# Design review: a nanobody against a bacterial ABM domain-containing protein

The target was an ABM domain-containing protein from bacteria.

Target sequence: MIERHVTFNVIPGKEKDFETLFKEEYSIAMSRQPGFGSVTLLKEHEKEAVYQMVIRFQSLETAAAWRDPADQKALSPKIKALYKESTVQVYEVITQKIAS

Starting nanobody, numbered sequentially along the chain: QVQLVESGGGSVQAGGSLRLSCAASGSTSRIKVLGWFRQAPGKEREGVAALDTVTNRPYYADSVKGRFTVSLDNAKNTVYLQMNSLKPEDTALYYCAALTLNLGGYFFEDNYDYWGQGTQVTVSA

The predicted pose of the binder on its target:
Amino acid sequence: MIERHVTFNVIPGKEKDFETLFKEEYSIAMSRQPGFGSVTLLKEHEKEAVYQMVIRFQSLETAAAWRDPADQKALSPKIKALYKESTVQVYEVITQKIAS
Amino acid sequence: QVQLVESGGGSVQAGGSLRLSCAASGSTSRIKVLGWFRQAPGKEREGVAALDTVTNRPYYADSVKGRFTVSLDNAKNTVYLQMNSLKPEDTALYYCAALTLNLGGYFFEDNYDYWGQGTQVTVSA
């Protein structure tokens, strides 16, 4: 299980647009990908316009093999218009405990 | 801004080898994936190979798997495509591309933000 953390510095004033795009379009499109586990959008508690998209995939290959060009073609320009910079870190999930 | 300059193209007979280079300059820390694409005459541009710069993991199209190898020299900001056992169907204009938002889809050209001018590879029977 792989977890990808993508940090976005969102353009000031576009925070609501970014959150809406994620909720209404991007997360839905990603959930259709083979090997998709989960996605969460986080907002930095103490920084303006800093977000992190936390994405779980079964493997690195499933992320690389995202093959539906219609979703990518529609969404990639929209996301790119809303942030200044992004960084990415990739983790192997070693353990997780969830409240029951 | 990122600039990409390809080199190493040329003519070779079938079964031969060529090594393409793509030198990246400018804001190279923004590059998350480096891709190689090709366009044969009369065909759509297609992905050939990609390198995830965070994991250093290569990906290949099925048509070139086992024959082509992508690699990165971080010190020179240069990605290479080693092409072995070349076939006439590998004849194409080869492009280097850089992707700055890594959400997946490494062979989808619309995800790539910066493109080189292309270098020609011609493989004779």

The structures and binding effects described here, however plausible, were computed and never measured.

## CDR3 and CDR2 along the target's Leu60 to Asp68 stretch

The first step changed the binder's Phe108 to Tyr in CDR3 and was predicted to be tolerated, ranking about level with the start. The starting design could not be placed reliably on the target, whereas in the variant Tyr108 lay against target Trp66, Arg67 and Asp68. Those contacts brought no clear advantage, and the starting design remained the incumbent, the design on which the next change was made.

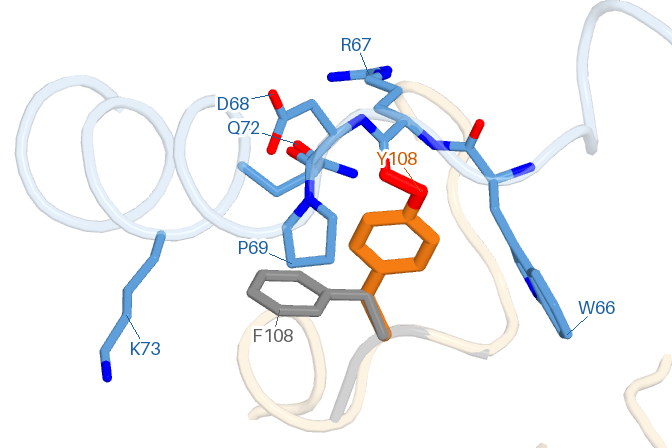
Phe108 to Tyr near target Trp66, Arg67 and Asp68, with the old side chain gray, the new one orange and target residues blue. Each close-up shows one of several predicted models, with close polar atoms joined by dashes; the text counts only contacts that most of the models share.

The next step combined Arg57 to Tyr in CDR2 with Tyr106 to Met in CDR3, and the pair ranked higher. The binder now had a defined position, with its Tyr57 against target Leu60 and Glu61 and its Met106 against target Ala64. An aromatic ring and a flexible nonpolar chain plausibly suited these carbon surfaces, although this step could not separate their contributions. Both changes were carried forward.

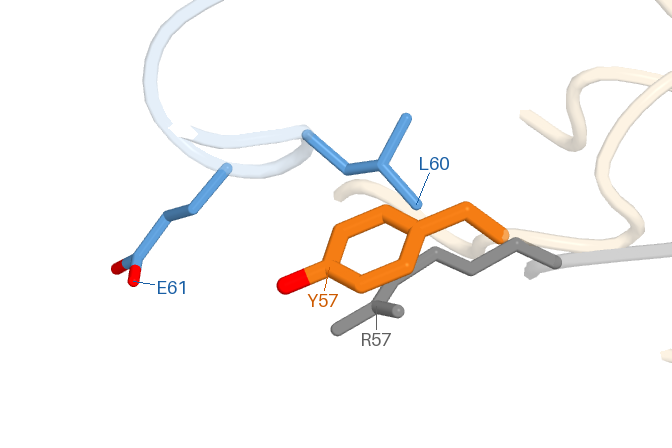
Arg57 to Tyr beside target Leu60 and Glu61.

## CDR3 near target Tyr26 and Lys73

Changing Leu103 to Gly together with Asp110 to Ile was predicted to be severely damaging. Binder Leu103 had rested against target Tyr26 and Ile79, with a hydrogen bond from its backbone to Tyr26, while binder Asp110 had only grazed target Lys73. The variant had no dependable placement and was dropped. Losing a hydrophobic anchor was a likely cause, but the loss of the acidic side chain may also have mattered.

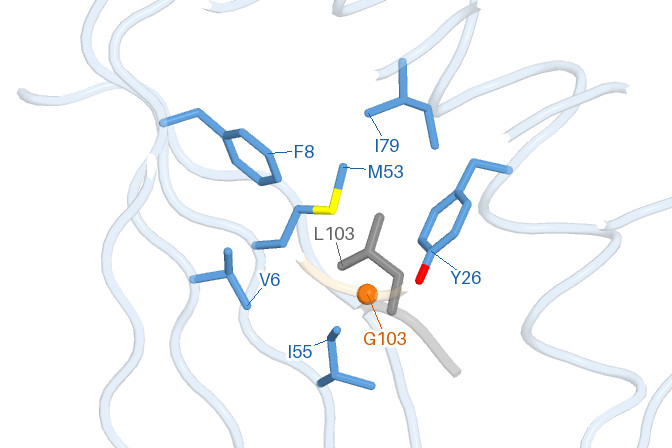
Leu103 to Gly, overlaid on the earlier design's pose, among target Val6, Phe8, Tyr26, Met53, Ile55 and Ile79.

## CDR2 at target Leu60 and Glu61

With Tyr59 to Asp, the modelled interaction got weaker. Binder Tyr59 had covered target Leu60, Glu61 and Ala64 and hydrogen-bonded to the backbone of Leu60. The aspartate only brushed target Ala64 and Arg67, and a new contact between binder Tyr57 and target Ala64 did not compensate. A carboxylate may have been unwelcome beside nonpolar surface and the acidic Glu61. The incumbent kept Tyr59.

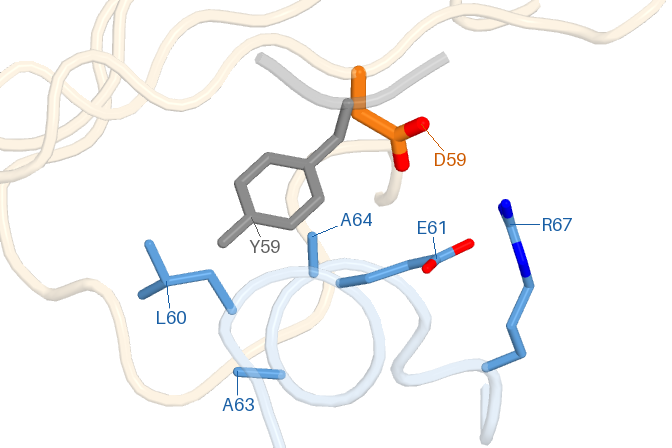
Tyr59 to Asp near target Leu60, Glu61, Ala64 and Arg67.

Tyr57 to Leu ranked far lower and was discarded. The binder's ring had lain across target Leu60 and Glu61, and with leucine there the nanobody no longer settled into a credible position. Nonpolar character alone was apparently insufficient, perhaps because a short, branched chain lacks the reach and flat face of a ring.

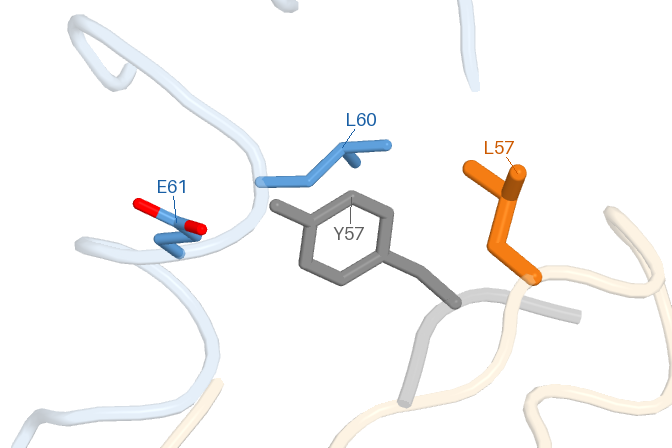
Tyr57 to Leu beside target Leu60 and Glu61.

Tyr57 to Phe left the modelled interaction about as strong as before. Phenylalanine met the same target residues, Leu60 and Glu61, which suggested that the ring did the useful work and the hydroxyl was dispensable. With nothing gained, Tyr57 stayed in the incumbent.

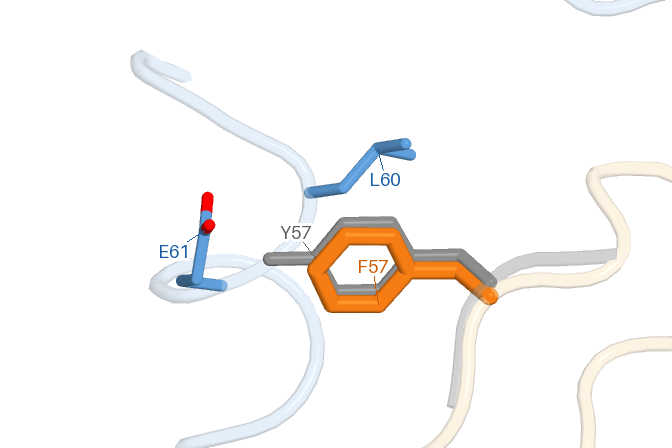
Tyr57 to Phe beside target Leu60 and Glu61.

## CDR3 between the target's strands and helices

Thr100 to Tyr and Gly104 to Tyr, made in one step, were predicted to be damaging. Both original binder residues had made only glancing contacts, Thr100 with target Ser86 and Gly104 with target Ala63 and Gln72. With the two rings added, the binder's placement became uncertain. Crowding was a reasonable explanation, though it could not be assigned to either position, and neither change was kept.

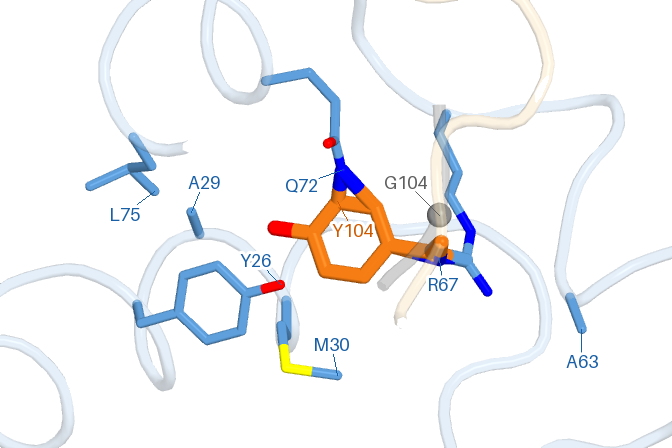
Gly104 to Tyr among target Tyr26, Met30, Ala63, Arg67 and Gln72.

Gly104 to Arg, on its own, ranked far below the incumbent and was rejected. The glycine's light contact with target Ala63 and Gln72 gave way to a complex with no reliable arrangement. Both variants with a large residue here had lost their placement, so the loop probably needed glycine's small size or its backbone freedom. Sparse contact did not necessarily mean spare room.

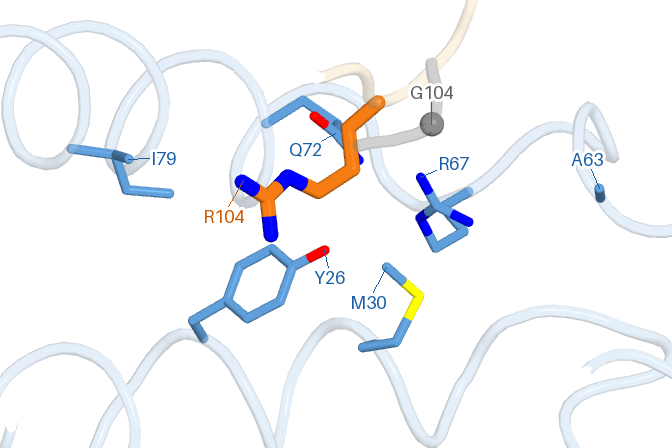
Gly104 to Arg, overlaid on the earlier design's pose, near target Tyr26, Met30, Ala63, Arg67 and Gln72.

When Leu101 was changed to Pro, the modelled interaction got much weaker. The binder's leucine had nestled among target Phe8, Ile79, Lys80 and Tyr83, and the proline variant could not be positioned with confidence. Proline reaches less far, restricts the backbone and removes an amide hydrogen, so it could have spoiled both hydrophobic packing and loop shape. Leu101 was retained.

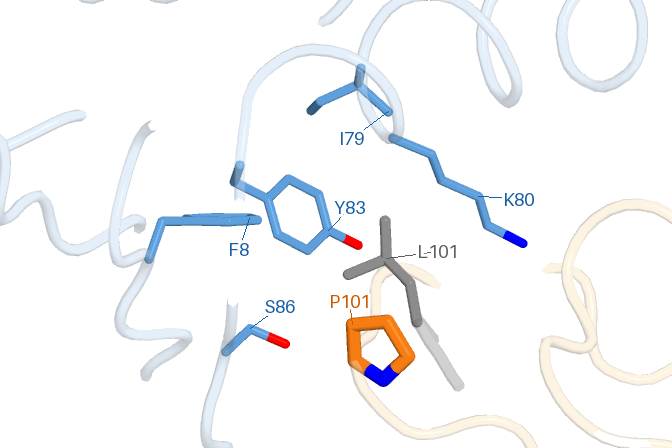
Leu101 to Pro among target Phe8, Ile79, Lys80 and Tyr83.

Asp113 to Trp was predicted to be highly damaging. Binder Asp113 had formed a salt bridge with target Lys80, and the tryptophan variant lacked a well-defined binding mode. A bulky neutral ring could not supply that charge pairing and may also have disturbed the base of the loop. The incumbent was unchanged.

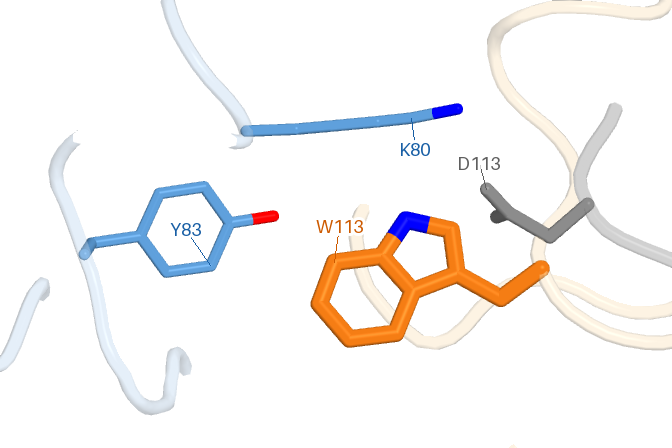
Asp113 to Trp beside target Lys80 and Tyr83.

## The loops around target Ala64

Tyr59 to Leu in CDR2 was predicted to be advantageous and entered the incumbent. The binder gave up the tyrosine's hydrogen bond to the target's Leu60 backbone and its packing against Leu60, Glu61 and Ala64, while leucine found no consistent partner. Elsewhere, binder Tyr57 reached target Ala64, and binder Phe108 lost contact with target Lys73. These contacts did not explain the gain, particularly as the same Tyr57 contact had appeared with Asp59.

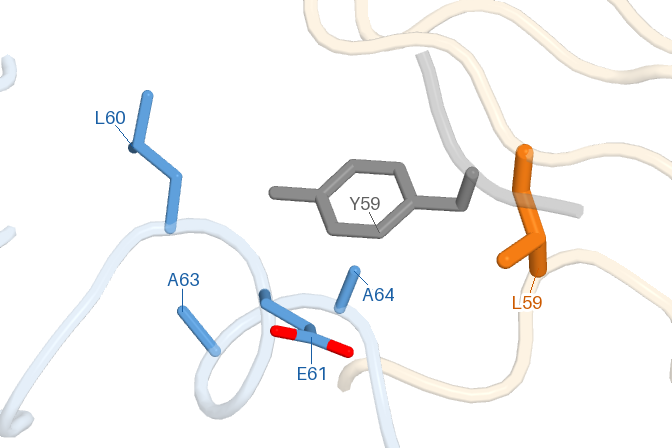
Tyr59 to Leu near target Leu60, Glu61, Ala63 and Ala64.

After Phe107 to Thr in CDR3, the modelled interaction got stronger, and this variant became the incumbent. The phenylalanine had made no lasting contact, and threonine only skimmed target Trp66, Arg67 and Gln72. Further along the loop, binder Asn102 gained packing and a backbone hydrogen bond with target Arg4, and binder Leu103 exchanged target Ile79 for Ile55. Binder Asn111 lost its contact with target Gln72. The smaller residue may have helped indirectly, by letting CDR3 sit better against the target's strands.

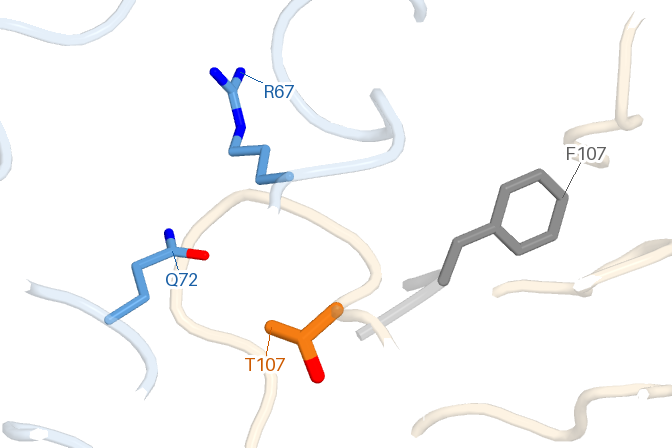
Phe107 to Thr, with the old binder overlaid on the new pose, near target Arg67 and Gln72.

Met106 to Ile ranked far lower. The backbone of binder Met106 had been hydrogen-bonded to that of target Ala64, which isoleucine scarcely reached. Target Arg4 lost its salt bridge to binder Asp52 and its packing with Asn102, and binder Leu103 left target Val6. New contacts from binder Lys32 to target Ser86, and from Leu103 to target Gln72 and Ser76, did not make up for this. Branching close to the backbone may have shifted the loop, and the change was dropped.

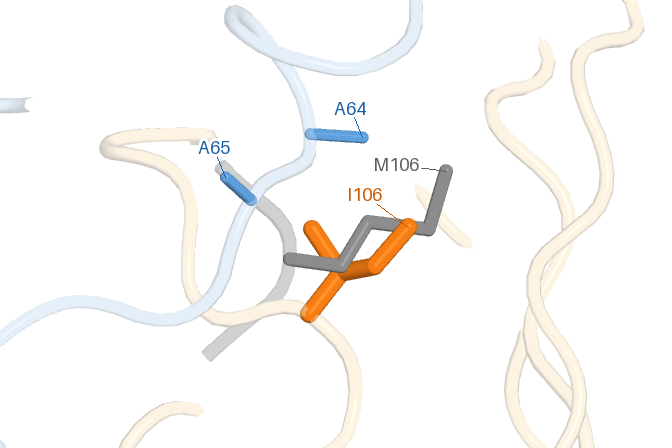
Met106 to Ile beside target Ala64 and Ala65.

Met106 to Tyr, a return to the starting residue, was predicted to be strongly damaging. Tyrosine leaned on target Ala64, but the backbone hydrogen bond to that residue now came from binder Gly105. Binder Leu103 gained target Trp66 and Ile79 while losing Val6, and the same salt bridge and packing at target Arg4 disappeared. These shared losses suggested that a slender, unbranched side chain kept the loop aligned better than a branched or aromatic one. Met106 stayed.

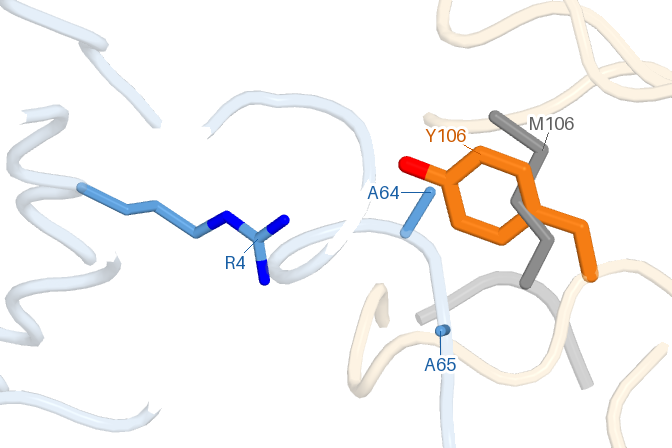
Met106 to Tyr with target Arg4, Ala64 and Ala65.

Thr107 to Trp made the modelled interaction much weaker and was not kept. In place of threonine's light contacts, tryptophan found no stable partner, much like the earlier phenylalanine. Packing was lost between binder Asn102 and target Arg4 and between binder Leu103 and target Ile55, along with the backbone hydrogen bond from binder Gly105 to target Ala63. This supported the idea that a large ring here unsettled the neighbouring residues.

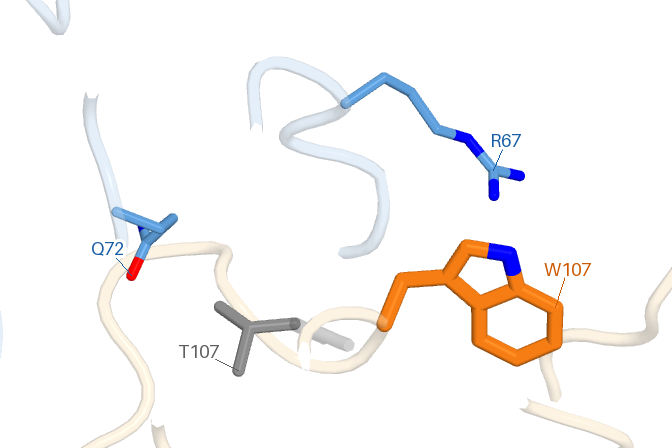
Thr107 to Trp near target Arg67 and Gln72.

## The interface edge at target Trp66, Lys73 and Lys80

Asp110 to Glu ranked lower than the incumbent. Binder Asp110 had both packed against target Lys73 and formed a salt bridge with it, and glutamate kept only the packing. Binder Asn102 lost its hold on target Arg4, and Leu103 lost target Val6, although binder Lys32 gained a hydrogen bond to the target's Ser86 backbone. Since the charge was unchanged, the extra methylene probably upset the geometry. Asp110 was retained.

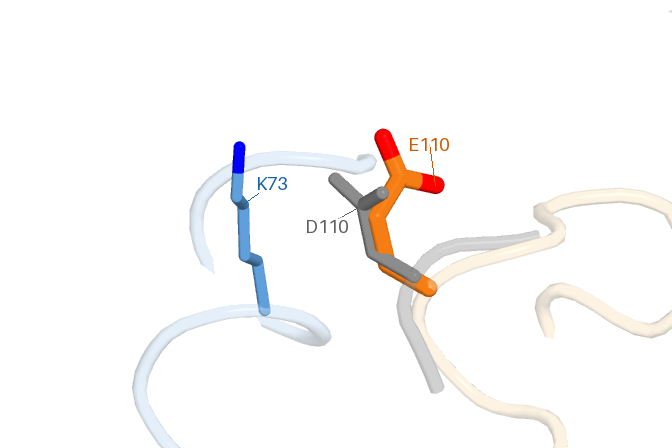
Asp110 to Glu beside target Lys73.

For Tyr112 to Ile, the modelled interaction got far weaker. Binder Tyr112 had no persistent contact with the target, yet the variant could not be placed reliably, so direct contacts offered no explanation. The ring may have supported CDR3 from within the nanobody. It remained in the incumbent.

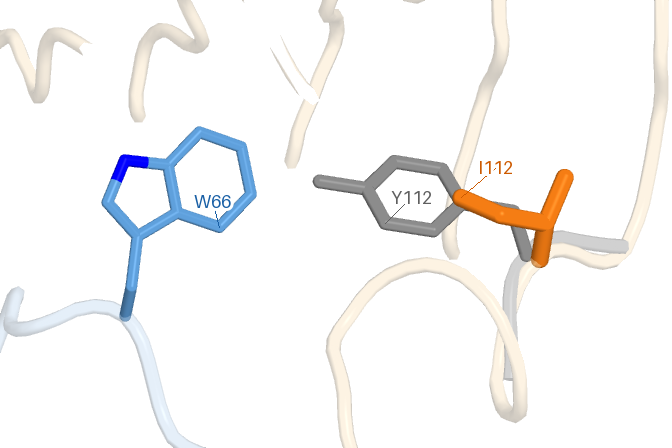
Tyr112 to Ile, overlaid on the earlier design's pose, with target Trp66.

Leu59 to Tyr in CDR2, paired with Leu99 to Asp in CDR3, was predicted to be damaging. By now binder Leu59 lay against target Ala65 and Trp66, and tyrosine did likewise. Binder Asp99 formed a salt bridge with target Lys80, which Leu99 had hardly touched, and binder Phe108 and Asp113 gained packing with target Lys73 and Lys80, respectively. However, binder Asn102 lost its contacts with target Arg4, and Leu103 lost target Phe8. The losses on the strands seemed to outweigh the added charge pair, though neither change could be blamed alone. Both were dropped.

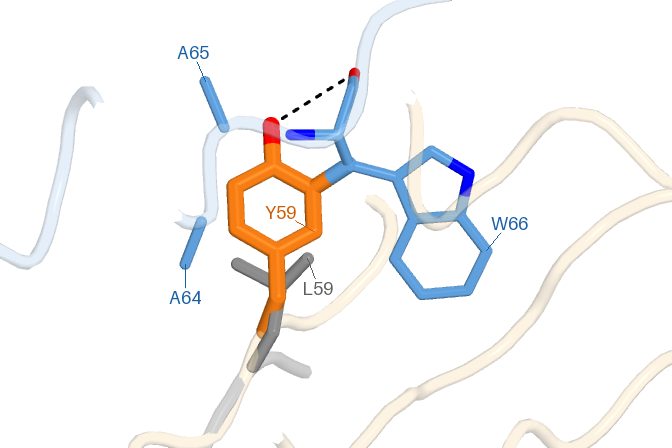
Leu59 to Tyr near target Ala64, Ala65 and Trp66.

## The whole interface

The best design carried Arg57 to Tyr, Tyr59 to Leu, Tyr106 to Met and Phe107 to Thr. It ranked far higher than the start, and its interface was predicted with confidence.

Final sequence: QVQLVESGGGSVQAGGSLRLSCAASGSTSRIKVLGWFRQAPGKEREGVAALDTVTNYPLYADSVKGRFTVSLDNAKNTVYLQMNSLKPEDTALYYCAALTLNLGGMTFEDNYDYWGQGTQVTVSA

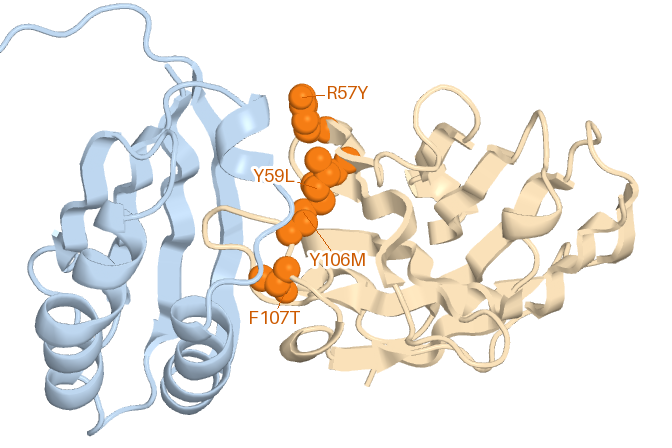
The final complex, with the target pale blue, the binder pale orange and the side chains that differ from the start shown as orange spheres.

The predictions favored a binder anchored by two hydrophobic CDR3 side chains. Leu101 sat among target Phe8, Ile79, Lys80 and Tyr83, and Leu103 among target Val6, Phe8, Tyr26, Met53 and Ile55. The loop's backbone added hydrogen bonds from Asn102, Leu103, Gly105, Met106 and Asn111 to target Arg4, Tyr26, Ala63, Ala64 and Lys80, respectively.

Around this core, binder Asp52, Asp110 and Asp113 paired with target Arg4, Lys73 and Lys80, with aspartate preferred over glutamate at 110. In CDR2, the predictions favored an aromatic ring at 57, against target Leu60 and Glu61, and leucine over tyrosine or aspartate at 59. Binder Lys32 and Val54 met target Val88, and binder Thr55 met target Leu60 and Val90, but these positions were never varied.

The predictions also favored binder residues that appeared to shape CDR3: glycine at 104, flexible methionine at 106, small threonine at 107 and tyrosine at 112. They argued against bulk at 104 or 107, isoleucine or tyrosine at 106, proline at 101 and tryptophan in place of Asp113. Several lower-ranked variants gained contacts elsewhere while loosening those with target Arg4 and with Val6 or Phe8, so the predictions favored preserving that strand surface over adding contacts at its expense.